# A nanobody against a Bradyrhizobium recombinase protein

Our target was the resolvase/invertase-type recombinase catalytic domain-containing protein from Bradyrhizobium sp. CCBAU 53338.

Target sequence: MTLSYDPQNSCAIYARVAHESTEEIDRQVAACAFRASELDREVHHLFVDNGASGMEIGPSLQRLLEMARFGSFGHLIVQDQVRLAKSVGLRIFVLTDLATAGVKVEMLSERTWPYEPNVFTPGLR

Starting nanobody, numbered sequentially along the chain: EVQLVESGGGLVQPGGSLRLSCAASDYPVSSIVNGWYRQAPGKGREFVAAITRFGTTLYADSVKGRFTISRDNSKNTVYLQMNSLRAEDTAVYYCAAHKPSRRIKMYWGQGTQVTVSS

Structure prediction before any mutation:
Amino acid sequence: MTLSYDPQNSCAIYARVAHESTEEIDRQVAACAFRASELDREVHHLFVDNGASGMEIGPSLQRLLEMARFGSFGHLIVQDQVRLAKSVGLRIFVLTDLATAGVKVEMLSERTWPYEPNVFTPGLR
Amino acid sequence: EVQLVESGGGLVQPGGSLRLSCAASDYPVSSIVNGWYRQAPGKGREFVAAITRFGTTLYADSVKGRFTISRDNSKNTVYLQMNSLRAEDTAVYYCAAHKPSRRIKMYWGQGTQVTVSS
Repeated sequence: MTLSYDPQNSCAIYARVAHESTEEIDRQVAACAFRASELDREVHHLFVDNGASGMEIGPSLQRLLEMARFGSFGHLIVQDQVRLAKSVGLRIFVLTDLATAGVKVEMLSERTWPYEPNVFTPGLR
Repeated sequence: EVQLVESGGGLVQPGGSLRLSCAASDYPVSSIVNGWYRQAPGKGREFVAAITRFGTTLYADSVKGRFTISRDNSKNTVYLQMNSLRAEDTAVYYCAAHKPSRRIKMYWGQGTQVTVSS
């Protein structure tokens, strides 16, 4: 199946680890990419912060938020909420900014994340 | 281009075992992320298992402890060992792969049928 590029159907992935690990980044990206494929979405944007604590907005997350505000993609897939930010306050800020931009956020949260994508995070569209 | 060919499907009794193979060509399996999906009649495509370039494995909860994914670089082949098979494992199993890149394109095999029936 080949999808024409349309920012609203376009998907981004965000991956982050606190300590540099290409292996763990590869694992997060793979999990998110397989989920994107289950949803029949192409991944056109990959954002990685390899070695960022999550207590501040890392450089790739900053670019992600900027591109979201410009409508560059309509969907974001991450492993879980902590990947977006470790700080609860920062996480709420990031999720609110993405929702304002119209980006739907999909979280894999291994096994608290339901297989029905709209159940757990209703404000993240 | 990554070309993927699955084999090893068949009919098996509940509790039985099967081993699926996914032979890759035109690209080394050591340099891609490989996975297996399945699709039962009337259902959506479901992730089953994956193995990364670094050998890290991922499994759906429904198959953990029963299925094992592995890779043989010398044969350029990825395997899915399926043990303790159940009727709900009946599906067409698809091999899938992607290259690590900023834009991710999935490559798919044609599928192999697995039927678990007494």

Every complex here was modeled, and every binding outcome is a prediction rather than a measurement.

## CDR3 and CDR2 along the target helix

We began in the binder's CDR3 with H98M, and predicted engagement of the target improved over the starting design. The histidine had only grazed A30, A33 and F34 on a target helix. Methionine settled against target A30, and binder R53 gained a backbone hydrogen bond to target D26. A flexible, nonpolar side chain plausibly suited this greasy patch better than a polar ring. We kept the edit.

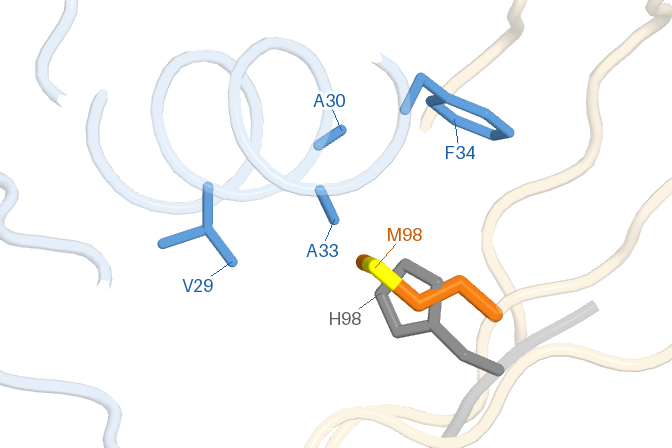
H98M beside target V29, A30, A33 and F34, with the old side chain gray, the new one orange and target residues blue. Only one of the repeated predictions is pictured each time, with dashes for its possible hydrogen bonds; the text counts only contacts that most of the models share.

A50P, in CDR2, was predicted to be highly detrimental to binding, relative to the best design so far. Alanine had rested against target F34, and the variant could not be placed reliably on the target. Proline restricts the backbone and removes its amide hydrogen, so it may have distorted the strand supporting that contact.

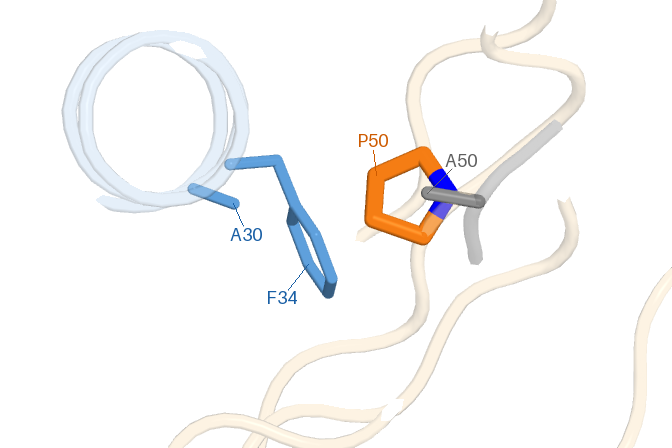
A50P with target A30 and F34.

Bearing M106Y in CDR3, the binder was expected to bind about as strongly as before. Methionine had leaned on target F34. Tyrosine instead lay against target A33 and S37 and hydrogen bonded to the backbone of that alanine, while binder R45 gained a hydrogen bond to target S37. Perhaps the new contacts merely repaid the lost one, and we stayed with methionine.

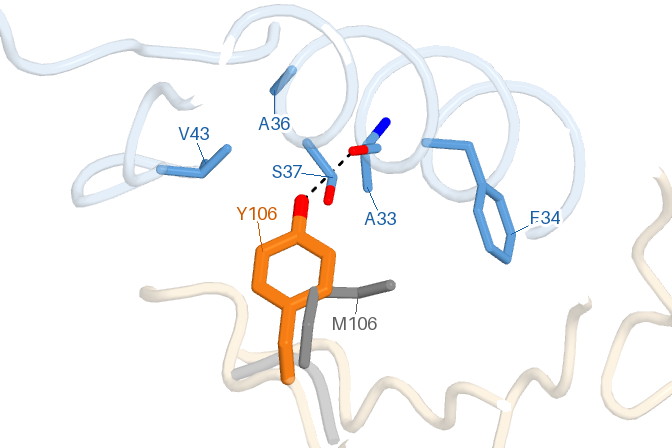
M106Y among target A33, F34, A36, S37 and V43.

Following I104V, also in CDR3, computed affinity decreased. Isoleucine had packed against target V43, and valine gave no dependable model of the complex. Both are branched and nonpolar, but valine is a carbon shorter, which suggests that reach mattered here.

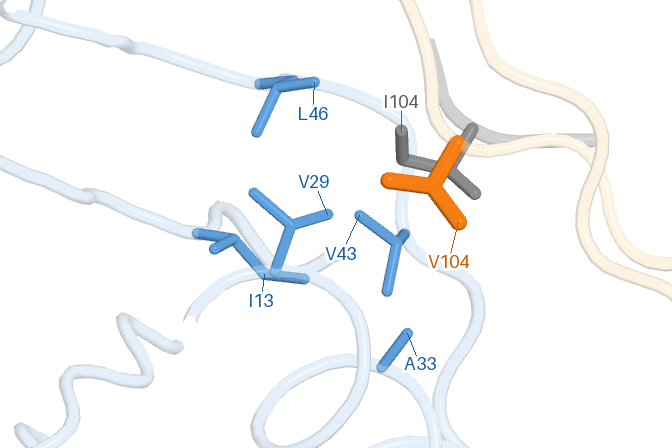
I104V with target I13, V29, A33, V43 and L46.

Back in CDR2, the T52V variant showed greatly reduced binding in the predictions. Threonine had made only glancing contact with target D26, R27 and A30, and the variant's position was uncertain, so the contacts don't explain the loss. Valine has nearly the same shape, leaving the missing hydroxyl as a suspect: it may have helped organize the loop.

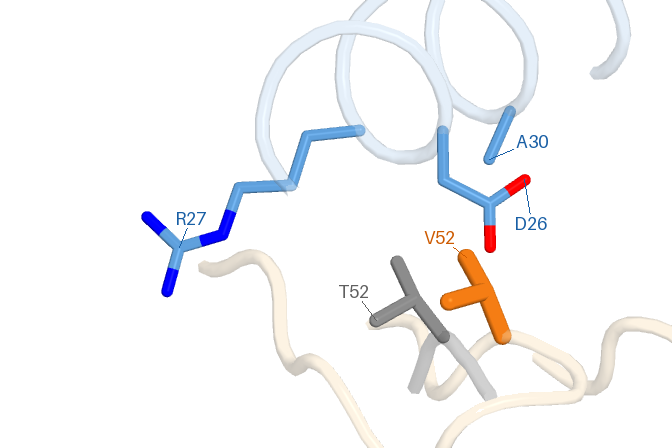
T52V near target D26, R27 and A30.

## CDR1 and CDR3 around target A30 and F34

We then changed the binder's CDR1 by N34Q, with no net effect on predicted binding. Asparagine scarcely reached target F34, and the longer glutamine did no more. Trading one amide for another apparently offered the target nothing new, so the edit was set aside.

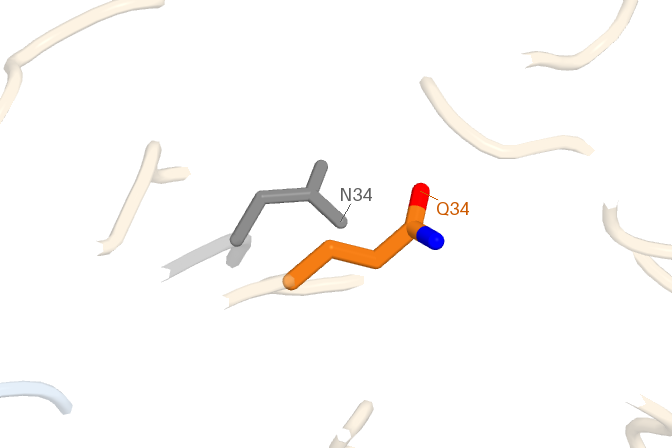
N34Q, with no target residue close enough to be drawn.

The next step, M98L, reduced modeled engagement relative to the best design so far. Methionine had packed against target A30, whereas leucine yielded no trustworthy placement. Since both histidine and leucine fared worse than methionine, being nonpolar was evidently not enough, and a slender, unbranched chain may have been what fitted.

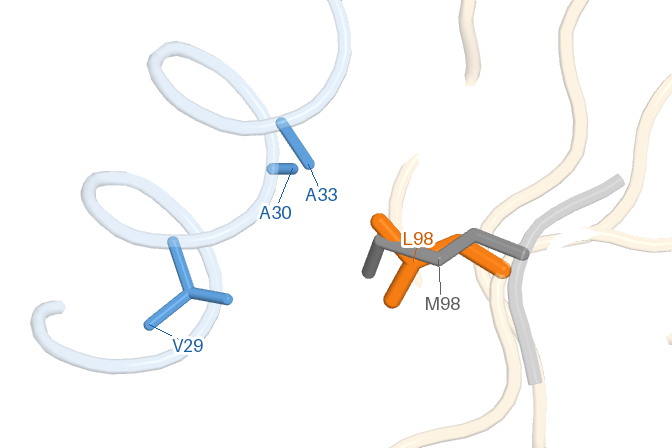
M98L beside target V29, A30 and A33.

V33F, in CDR1, was predicted to be highly beneficial for binding. Valine had covered target A30 and F34. Phenylalanine held both and extended along the helix to target D26 and V29, probably burying surface that valine could not reach.

The surroundings adjusted too. Binder R53 now packed against target D26, binder M98 shifted from target A30 to F34, and binder M106 lost its contact with that ring. We carried V33F forward alongside H98M.

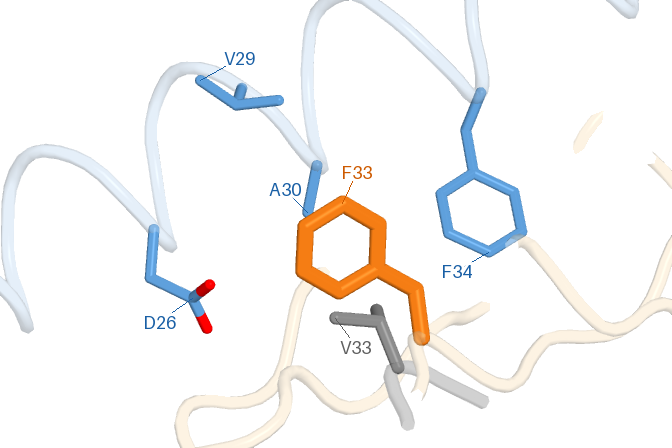
V33F with target D26, V29, A30 and F34.

With G35W, two positions along, the binder was expected to bind far less strongly. Glycine had just brushed target F34, and no convincing complex emerged with tryptophan. A sparse contact need not mean spare room, and the bulky ring system probably crowded either the target or the binder's own side chains.

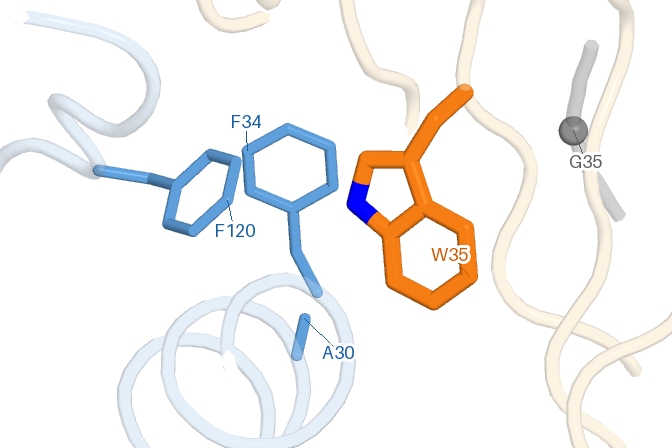
G35W with target A30, F34 and F120.

## CDR2 and the target stretch from T22 to A31

After L58T, computed affinity fell steeply from that of the best design so far. Leucine had lain across target A30 and A31, while the threonine variant found no clear binding position. Alanines present small nonpolar surfaces, which a shorter, partly polar side chain presumably covered poorly.

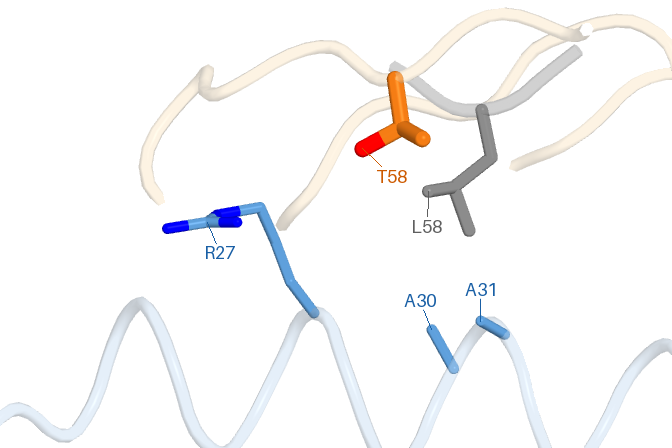
L58T beside target R27, A30 and A31.

The F54L variant showed much weaker predicted binding. Phenylalanine had spanned target T22, E23 and D26, and leucine kept the first two but let go of the aspartate. Binder R53 also lost its packing and backbone hydrogen bond to target D26, and binder Y37 lost its packing on target S37. Binder T52 did gain contact with target D26, apparently without compensating. The broad ring may have both covered the helix and braced the neighboring arginine.

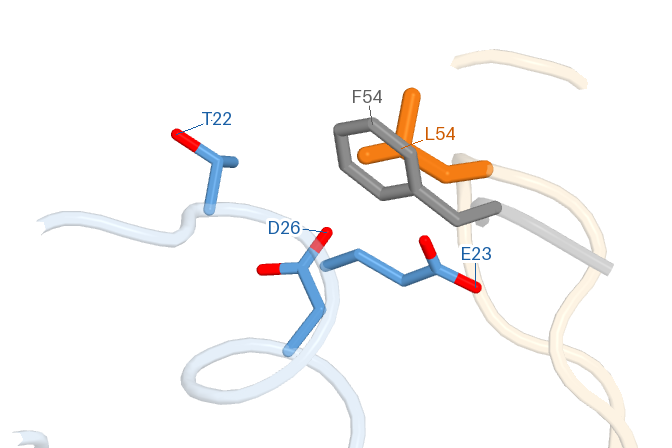
F54L with target T22, E23 and D26.

We changed that neighbor by R53H, and what followed was a severe predicted impairment. Arginine had held target D26 through a salt bridge, packing and a backbone hydrogen bond. The variant could not be modeled on the target with confidence, but histidine, shorter and mostly uncharged at neutral pH, would likely be a poor partner for that carboxylate.

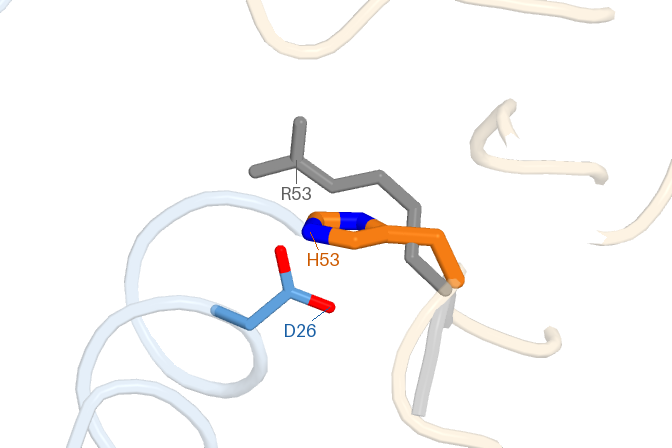
R53H near target D26, with the variant laid onto the earlier design's pose.

Returning to binder position 58, we tried L58Y, and modeled engagement dropped sharply. Leucine's contacts with target A30 and A31 gave way to an unresolved binding position. Tyrosine may have been too bulky where threonine was too short, and both brought a hydroxyl to a nonpolar spot. Leucine stayed.

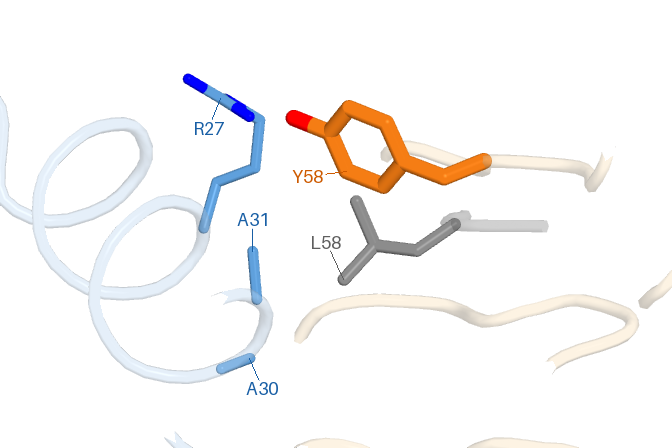
L58Y beside target R27, A30 and A31.

## Binder positions near target F34

N34V was predicted to benefit binding, relative to the best design so far. Like asparagine, valine only skimmed target F34, and binder Y37 lost its packing on target S37, so the contacts don't account for the gain. Valine favors strand conformations and may have steadied the binder's own fold in a way neither asparagine nor glutamine did. We kept it.

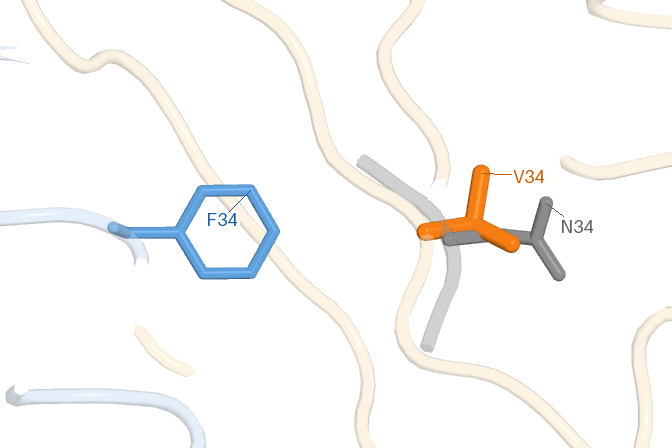
N34V near target F34.

Bearing A50L, the binder was expected to bind much less strongly. Alanine's methyl group had sat against target F34, and leucine produced no reliable complex. Because proline had also fared badly here, a reasonable reading is that this position had room for little more than alanine.

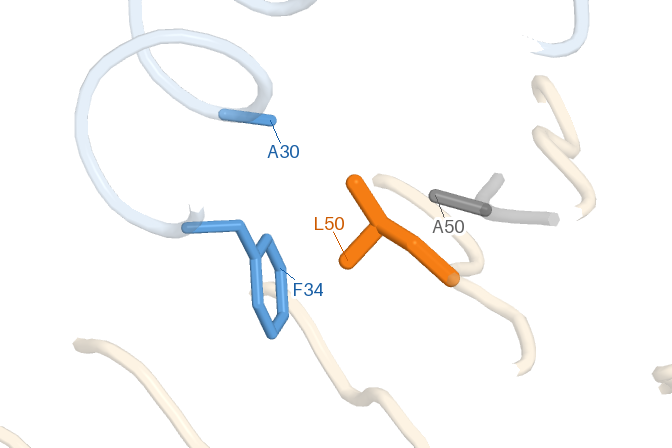
A50L with target A30 and F34.

## The interface as a whole

The best design overall carried V33F/N34V/H98M. It was predicted to bind far better than the starting nanobody, and its interface was modeled with confidence.

Final sequence: EVQLVESGGGLVQPGGSLRLSCAASDYPVSSIFVGWYRQAPGKGREFVAAITRFGTTLYADSVKGRFTISRDNSKNTVYLQMNSLRAEDTAVYYCAAMKPSRRIKMYWGQGTQVTVSS

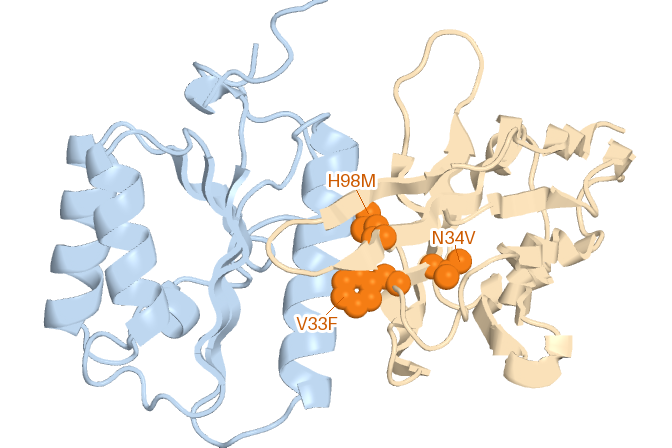
The whole final complex, with the target pale blue, the binder pale orange and the side chains of V33F/N34V/H98M as orange spheres.

So what did this target want from a binder? At the nonpolar patch formed by target V29, A30, A33 and F34, the predictions favored an aromatic ring at binder position 33, a flexible methionine at 98 and a small alanine at 50. Valine at binder position 34 seemed to help indirectly.

Toward the start of the helix, they favored a long, positive side chain at binder position 53 for target D26, an aromatic ring beside it at 54, and a medium-sized nonpolar leucine at 58 over target A30 and A31. Isoleucine was preferred at binder position 104, against target V43. The binder's framework residues Y37, R45 and F47 also engaged the target between F34 and D40, though no edit tested them.

The predictions argued against proline or added bulk at binder position 50, tryptophan at 35, leucine at 98, tyrosine at 58, shorter side chains at 53, 54, 58 and 104, and removing the hydroxyl at 52. Above all, they favored nonpolar side chains shaped to their particular spot on the helix, with the hold on target D26 preserved.